Designing a minibinder for an archaeal gamma carbonic anhydrase family protein

An isoleucine sits on a strand of the target, an oily side chain with a lysine close by on one side and an arginine on the other. The target is a gamma carbonic anhydrase family protein from Archaea, and its partner here is a 70-residue minibinder. All the structures and binding outcomes that follow are computed, and none is measured.

The target's sequence is: MVIEEYLGKKPKIADKVYIHPTAYVIGDVSIGEFSSLWHYVVVRGDNDSIEIGRETNIQENSTIHTDIGYKVIIGDRVSIGHNAVIHGAKISSNVIIGMGAILLNGSEVGEYSIIGAGAVVTQGTKIPPYSIAVGVPAKVIRKVSEEEIKLISENAEEYLKHVRRFLKIE

The starting binder's sequence is: MERIIRLAREFLSERGITNIELDDAHFDEENQQYIVVLVDKERGRLYAVFLDKEGNVKELIEMVYPIGSQ

Structure prediction before any mutation:
Amino acid sequence: MVIEEYLGKKPKIADKVYIHPTAYVIGDVSIGEFSSLWHYVVVRGDNDSIEIGRETNIQENSTIHTDIGYKVIIGDRVSIGHNAVIHGAKISSNVIIGMGAILLNGSEVGEYSIIGAGAVVTQGTKIPPYSIAVGVPAKVIRKVSEEEIKLISENAEEYLKHVRRFLKIE
Amino acid sequence: MERIIRLAREFLSERGITNIELDDAHFDEENQQYIVVLVDKERGRLYAVFLDKEGNVKELIEMVYPIGSQ
Repeated sequence: MVIEEYLGKKPKIADKVYIHPTAYVIGDVSIGEFSSLWHYVVVRGDNDSIEIGRETNIQENSTIHTDIGYKVIIGDRVSIGHNAVIHGAKISSNVIIGMGAILLNGSEVGEYSIIGAGAVVTQGTKIPPYSIAVGVPAKVIRKVSEEEIKLISENAEEYLKHVRRFLKIE
Repeated sequence: MERIIRLAREFLSERGITNIELDDAHFDEENQQYIVVLVDKERGRLYAVFLDKEGNVKELIEMVYPIGSQ
């Protein structure tokens, strides 16, 4: 794994965080406990800060990056699917970002929402809490169901089990 | 709303999509349109059909189902 300082700012990584050796974390980045960064993830906090909460998983080949004035804030128990791009966006806790999704500068995703695979949340778009949004550009198509709320929790829990296993705790 | 759902099903049927269940249907006040969501659980597909107030289909979005599959 590469954990690199940039312009005097070094990543602040909590205890019990799993970072795969192929992941690259640079600059003004904070990562909360039990979060995980999988194969070939890049988290680059050079233009502005990146905050990642607790029990959040960032899956293979995903990129987290900022522009000046467009920090990234990712809450707790967020699942970010493979090959996603989170660029200058804010993601509340308990969200699923589908594989291949792209979140552009100034976009926001409310809690307990699901962004469909391959969706593009365009600049400044605000997805309300408890929403399913899909497509390019992403559009809210309905509210999340009780089963989908459970799916969000189950995905986060599954990755928490992986973190414990790889870190050899409980 | 029964008429709108029937129109959405007919639109999909014309495209060979018939093994579907109703997931959600509502009127979007903000965009002044109907949204009908239908799912094919066997194939793992979701269809969001957007209709104007007259019942004309304006857009179709397809994606994987269940939503949130990784």

That isoleucine is the target's Ile141, and the binder's sheet meets it with Ile35, Val37, Leu46 and Ala48. The target's Arg142 forms a salt bridge with binder Asp23 and rests against Asp24 and His26, while its Lys139 pairs with binder Glu59 and lies against Phe50. Binder Ile61 and Met63 cover the target's Val134. In the binder's tail loop, Ile67 touches the target's Ile114 and Ile132, and Gln70 hydrogen bonds to the target's Gln59.

Each step makes several replacements in the best design so far and is judged against it. Replaced residues always belong to the binder, and any residue numbered above 70 belongs to the target.

Are Asp24 to Ala, Ile35 to Lys, Val37 to Ile and Ile67 to Leu likely to hurt the interaction? Yes, predicted binding is far worse, so the starting design stays. The variant has no reliable pose, which leaves only the old contacts to reason from. Ile35 lies against the target's Ile141, and a lysine there may force a charge into an oily contact, though the other replacements could share the blame.

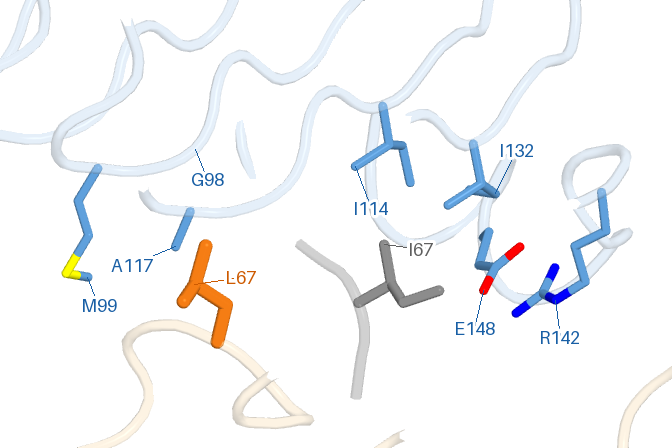
Ile67 to Leu is laid onto the earlier pose near target Ile114 and Ile132, with the old side chain gray, the new one orange and the target's residues blue. In every panel, a dashed line is a polar contact in that particular model; a bond that most other predictions lack is treated as absent in the text.

Is the binder improved by Asp23 to Thr, Val37 to Gln and Phe50 to Trp? It appears not: modelled binding worsens sharply, and the variant cannot be placed with confidence. Threonine lacks the charge that pairs Asp23 with Arg142, glutamine brings a polar group toward Ile141, and tryptophan adds bulk by Lys139. Any of these could be costly.

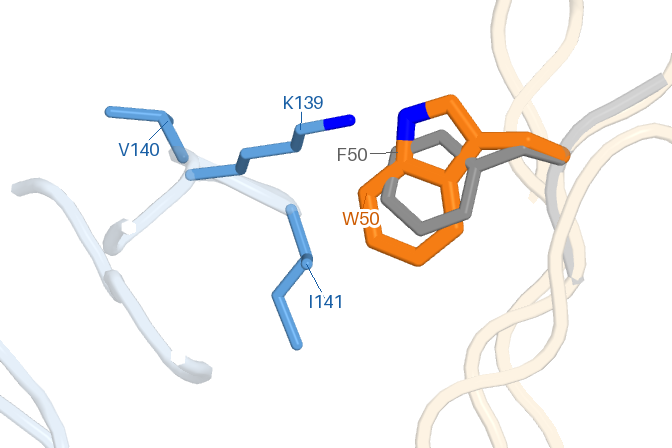
Phe50 to Trp is laid onto the earlier pose beside target Lys139, Val140 and Ile141.

Would a variant with Glu59 to Gln, Met63 to Asn and Gly68 to Ile be preferred? Yes, it is predicted to bind far better, and it becomes the best design so far. Asn63 keeps methionine's contact with Val134, and its amide adds hydrogen bonds to the target's backbone at Ala117 and Gly135. Ile68 settles against Ile96, Ile114 and Leu151, a hydrophobic patch that glycine only grazes.

Nearby, binder Ile67 trades Ile114 for Val134 and gains a backbone hydrogen bond with Ala117. The gains seem to outweigh the losses at Lys139, where the salt bridge and the packing of Phe50 both go, but no single replacement can claim the credit.

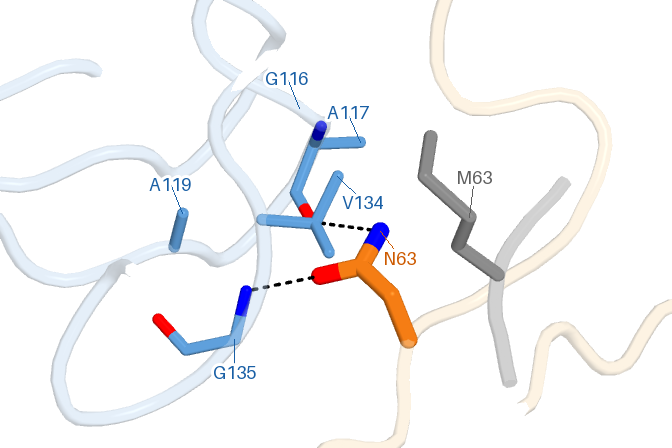
Met63 to Asn is shown with target Ala117, Val134 and Gly135.

How would binding shift with Leu46 to Ala, Ile61 to Val and Ile67 to Met? It is expected to weaken greatly. Val61 still meets Val134 and Lys139, Met67 keeps isoleucine's contacts and reaches Ile141, and the tail gains others, including a hydrogen bond from Ser69 to the backbone of Met99. Ala46, however, loses leucine's hold on Ile141, suggesting that extra tail contacts cannot make up for a gap over the sheet.

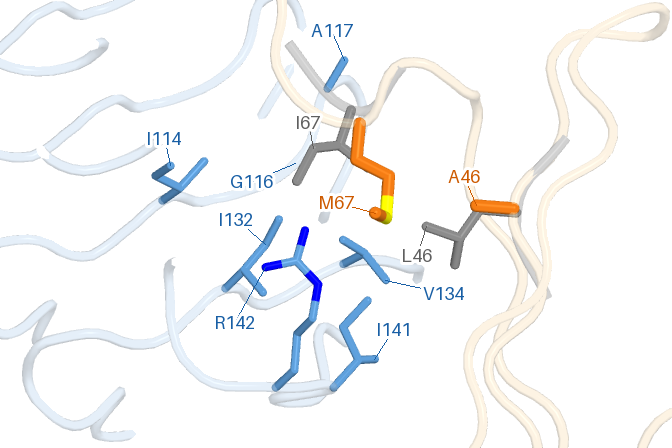
Ile67 to Met and Leu46 to Ala are shown with target Ile132, Val134 and Ile141.

With Phe50 to Tyr, Gln59 to Leu, Glu62 to His and Val64 to Gly, does the binder match, exceed or fall short of the best design so far? It falls far short in the prediction, with no dependable pose. The old residues only brush the target, so their contacts do not explain the loss. Glycine may loosen the binder's fourth strand.

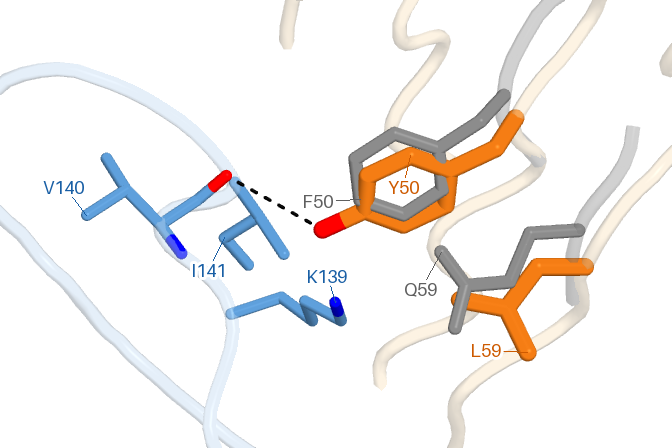
Phe50 to Tyr and Gln59 to Leu appear beside target Lys139, Val140 and Ile141.

Would you expect Ala48 to Leu, Glu62 to Asp, Asn63 to Gly and Ile67 to Val to hurt? Yes, computed binding drops steeply, and the pose is uncertain. Ala48 already touches Ile141 with just a methyl group, so leucine may crowd it. Glycine also removes the side chain with which Asn63 meets Val134 and bonds to the target's backbone.

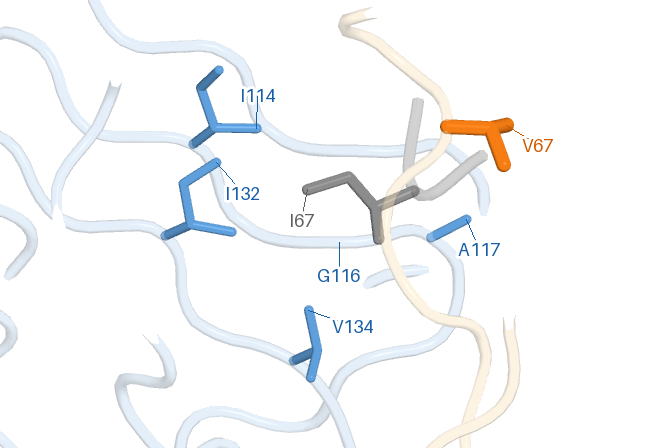
Ile67 to Val appears with target Ala117, Ile132 and Val134.

Do Leu46 to Met, Ala48 to Trp, Glu62 to Asp and Ile67 to Trp improve the binder? Apparently not, as predicted binding is much poorer and no convincing pose emerges. Leu46 and Ala48 both face Ile141, while Ile67 fits against Ile132 and Val134. Tryptophan is largely hydrophobic, but its broad rings may be too big for these places.

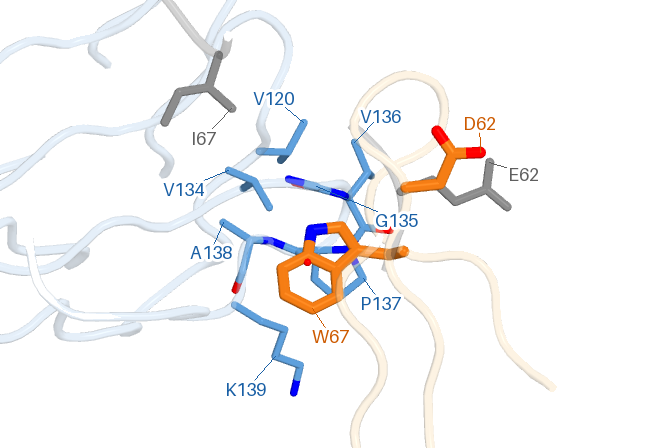
Ile67 to Trp and Glu62 to Asp are laid onto the earlier pose near target Val134, Gly135 and Lys139.

Would His26 to Glu, Leu46 to Met and Phe50 to Asn make a preferable partner for the target? No, the best design so far is modelled to bind far better. Glutamate might look attractive next to Arg142, but there is no trustworthy pose to show a salt bridge. Losing histidine's flat ring against that arginine, or leucine's branched shape against Ile141, may be the cost.

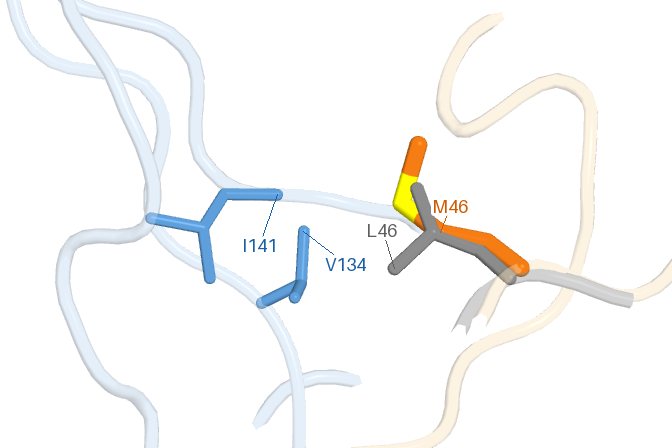
Leu46 to Met is shown with target Val134 and Ile141.

What happens to binding if the binder takes on Asp23 to Ser, Ala48 to Val, Gln59 to Lys and Ile61 to Leu? It is predicted to weaken a great deal. Ser23 gives up the salt bridge to Arg142, and Lys59 puts a positive charge near the target's Lys139, which probably repels it. Val48 still touches Ile141, but neighbouring Leu46 no longer does. Leu61 keeps isoleucine's contacts and adds Gly135, making it a less obvious suspect.

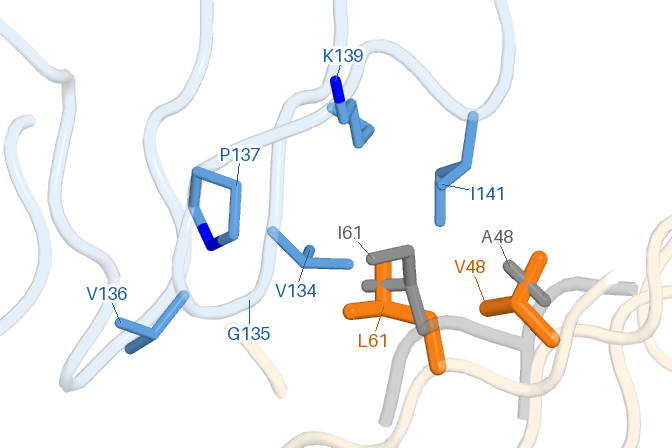
Ile61 to Leu and Ala48 to Val are shown with target Val134, Gly135, Lys139 and Ile141.

Does a variant with Asp24 to Asn, Ile67 to Tyr, Ile68 to Phe and Ser69 to Phe retain, exceed or fall short of the current binding? Its computed binding falls short. Asn24 stays against Arg142, Tyr67 adds packing and hydrogen bonds to Arg142 and Glu148, and Phe69 leans on Met99, which serine hardly reaches. Phe68 loses Ile96. With so much gained, the contacts do not readily explain the result.

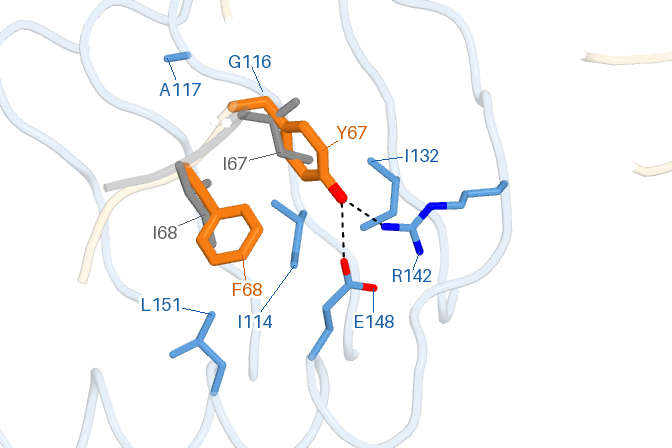
Ile67 to Tyr and Ile68 to Phe appear among target Ile114, Arg142, Glu148 and Leu151.

Is the interaction likely to suffer from His26 to Asn, Ala48 to Arg and Phe50 to His? Yes, it suffers badly in the model, which cannot settle on a pose. Arginine puts a long, charged side chain where alanine meets Ile141, a likely mismatch in both size and chemistry. The His26 ring beside Arg142 is gone as well.

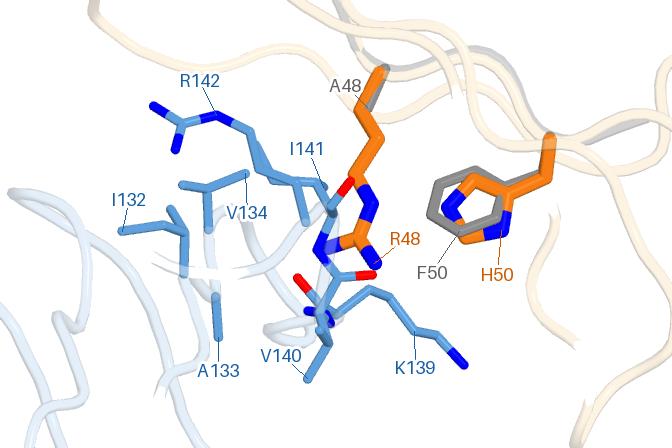
Ala48 to Arg and Phe50 to His are laid onto the earlier pose by target Val134, Lys139 and Ile141.

Is the binder better for Asp23 to Asn, Ile35 to Val, Val37 to Ile and Leu46 to Phe? It appears not: predicted binding is far weaker and the placement is unresolved. Asparagine resembles aspartate but offers Arg142 no charge. The other replacements keep the cluster around Ile141 oily while reshaping it, so its exact fit may matter too.

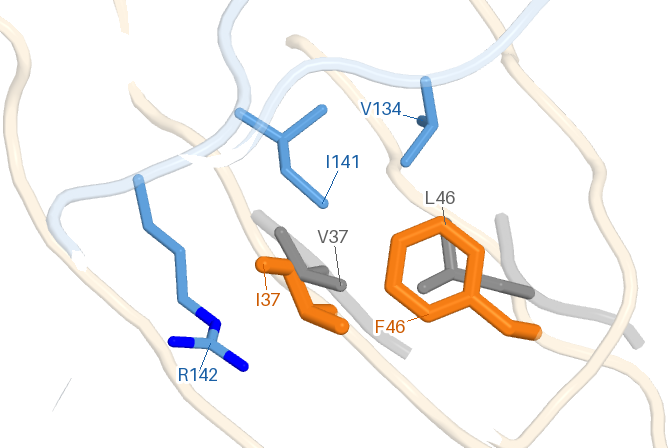
Leu46 to Phe and Val37 to Ile are shown with target Val134, Ile141 and Arg142.

Would Asp24 to Asn, Leu46 to Met, Glu62 to Met and Ile67 to Val be preferred over the best design so far? No, the variant is expected to bind far worse, and its pose is unreliable. Asn24 can still touch Arg142 in an earlier step, so suspicion falls more on a flexible methionine at Ile141 or a shorter valine at Ile132 and Val134.

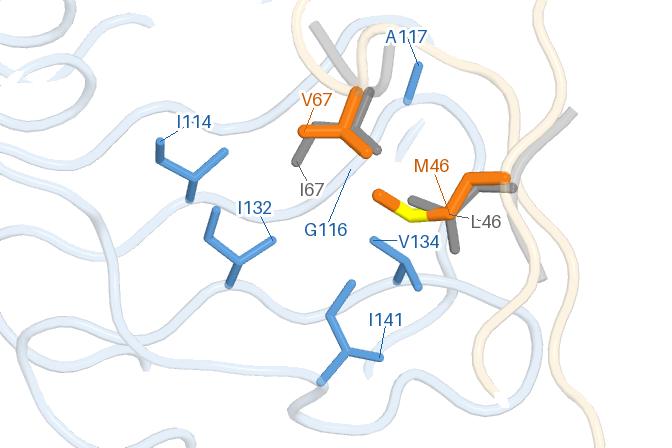
Ile67 to Val and Leu46 to Met appear with target Ile132, Val134 and Ile141.

How would binding respond to Asp23 to Pro, Ile35 to Ala and Ile67 to Leu? The prediction is a large weakening, without a clear pose. Proline removes the charge facing Arg142 and, lacking a backbone NH, may disturb the first strand. Alanine is probably too short to cover Ile141 as Ile35 does.

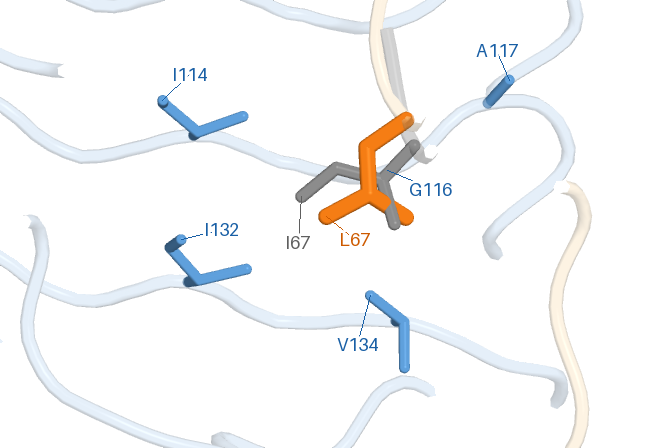
Ile67 to Leu is shown with target Ala117, Ile132 and Val134.

With Asp23 to Glu, Val37 to Phe and Gln70 to Met, does binding hold, rise or fall short? Modelled binding falls short. Phe37 keeps valine's contact with Ile141 and adds Arg142, while Met70 only skims the target where Gln70 has no steady contact at this stage. Glu23 keeps the negative charge yet loses the salt bridge, which suggests that this pairing depends on side-chain length as well.

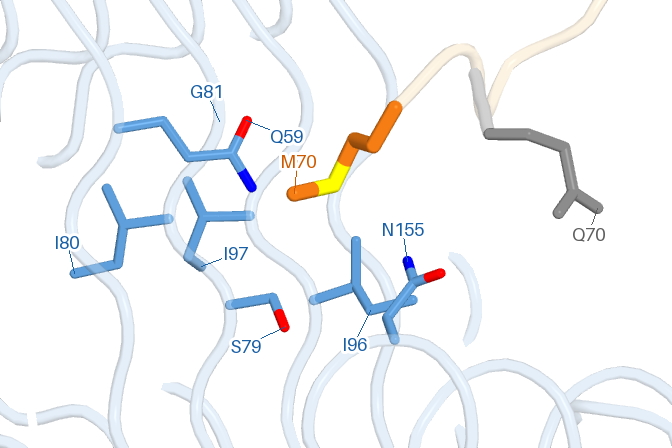
Gln70 to Met appears near target Gln59, Ser79 and Asn155.

Are His26 to Val, Ile35 to Phe, Asn63 to Tyr and Ile68 to Tyr likely to do harm? Yes, the predicted loss is large, and no pose can be trusted. Aromatic rings replace smaller side chains at Ile141, at Val134 and at the patch around Ile114, so crowding is plausible. Tyrosine is also unlikely to reproduce the hydrogen bonds of Asn63.

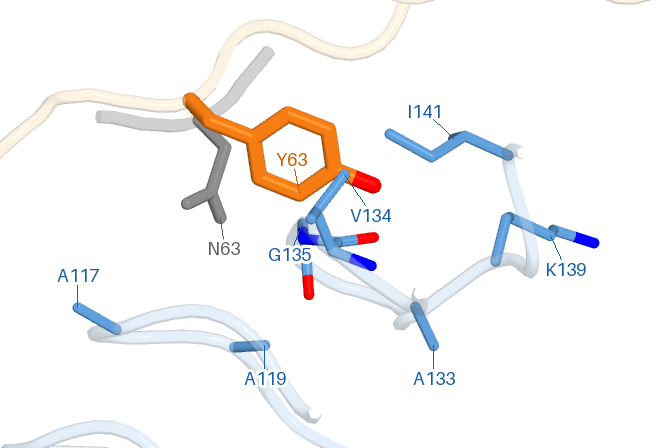
Asn63 to Tyr is laid onto the earlier pose by target Ala117, Val134 and Gly135.

Is the binder improved by Ile20 to Val, Asn63 to Ser, Tyr65 to Trp and Ile68 to Gly? It appears so: computed binding is better, and all four replacements are carried forward. Ser63 stays on Val134 without asparagine's hydrogen bonds, Gly68 largely lets go of the hydrophobic patch, and Ile67 loses Val134 and its backbone bond to Ala117. Val20 makes no lasting contact, and Trp65 just grazes Arg142.

The visible gain is at Lys139, where binder Phe50 packs again and binder Gln59 now packs and hydrogen bonds. Smaller residues at 63 and 68 may let the sheet sit more favorably, although the contacts explain this result only in part.

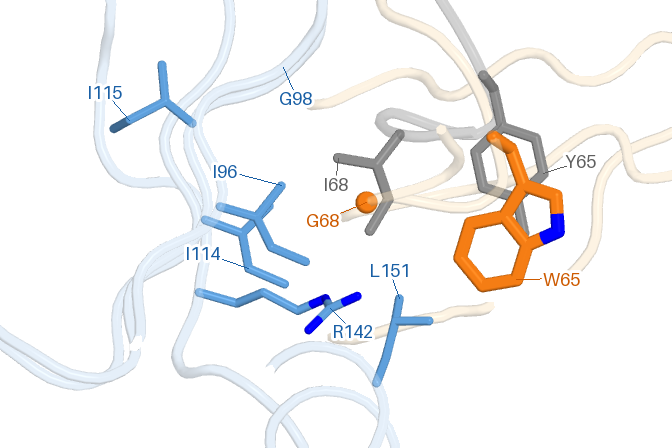
Ile68 to Gly and Tyr65 to Trp are shown with target Ile96, Ile114, Arg142 and Leu151.

Would a variant with Ser13 to Ala, Lys58 to Thr, Gln59 to Glu and Val64 to Ser be preferred? Yes, it is predicted to bind better and becomes the best design so far. Glu59 turns the hydrogen bond with Lys139 into a salt bridge, whereas Ala13 and Thr58 make no steady contact and Ser64 only brushes Ala117. The charge pair is the likeliest explanation, though it is not tested alone, and an earlier step improves despite losing it.

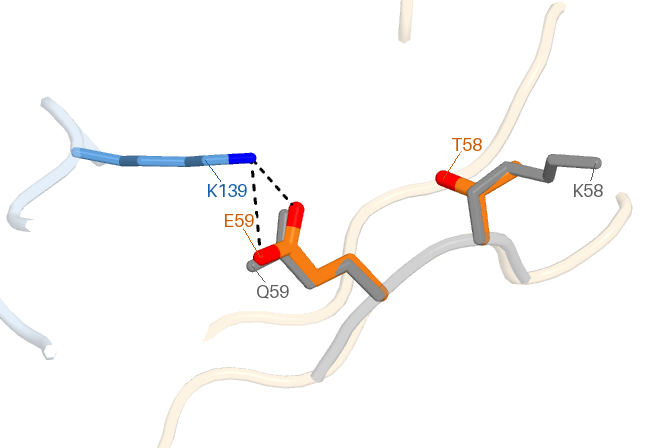
Gln59 to Glu and Lys58 to Thr appear with target Lys139.

How would binding shift with Asp23 to Trp, Phe50 to Val, Ile61 to Trp and Ser63 to Trp? It is expected to weaken severely, with no credible pose, so these replacements are dropped. Arg142 loses its charged partner, valine offers Lys139 and Ile141 less surface than phenylalanine, and the tryptophans at 61 and 63 probably crowd Val134.

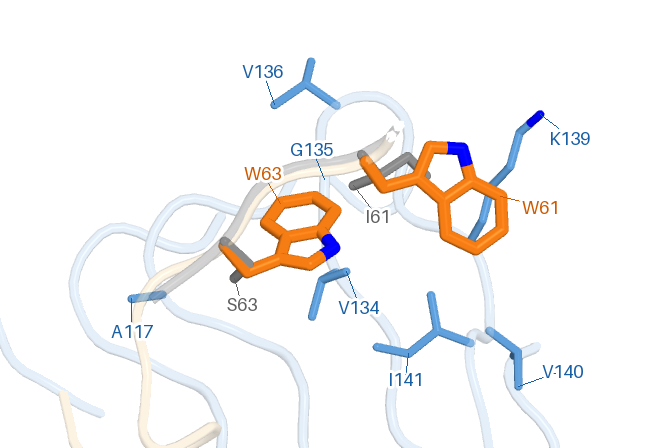
Ser63 to Trp and Ile61 to Trp are laid onto the earlier pose near target Val134, Gly135 and Lys139.

The best design overall, predicted to bind far better than the start, is: MERIIRLAREFLAERGITNVELDDAHFDEENQQYIVVLVDKERGRLYAVFLDKEGNVTELIESSWPIGSQ

It differs from the start by Ser13 to Ala, Ile20 to Val, Lys58 to Thr, Met63 to Ser, Val64 to Ser and Tyr65 to Trp, with Glu59 and Gly68 back as they began. Its interface is confidently modelled and closely resembles the starting one, so contacts alone do not account for the size of the gain.

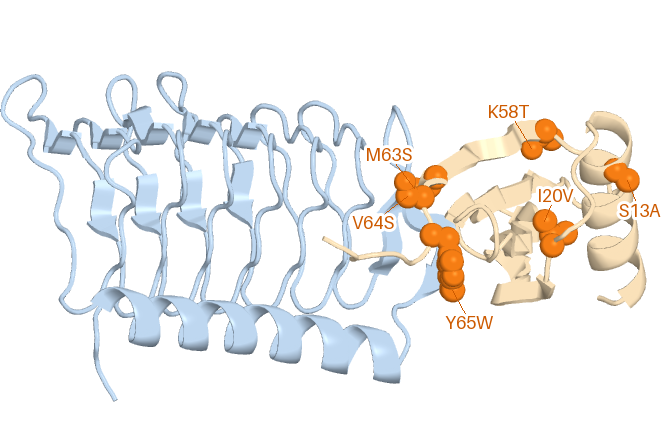
The whole final complex shows the target in pale blue and the binder in pale orange, with side chains that differ from the start as orange spheres.

What, then, does this target want from a binder? The predictions favor a close hydrophobic fit around its Ile141, supplied by binder Ile35, Val37, Leu46, a small Ala48 and Phe50. They favor an acidic partner for each flanking charge: Asp23 for Arg142, supported by Asp24 and His26, and Glu59 for Lys139. Val134 is best served by Ile61 and a compact polar residue at 63, such as serine or asparagine. In the tail, they favor Ile67 against Ile114 and Ile132, while filling the patch beside position 68 appears optional.

Because the replacements come in groups, the warnings are inferences. The predictions disfavor charges, gaps or extra bulk around Ile141, any substitute for Asp23, a positive charge facing Lys139, and large aromatic rings at binder positions 61, 63, 67 and 68, even where a ring adds contacts.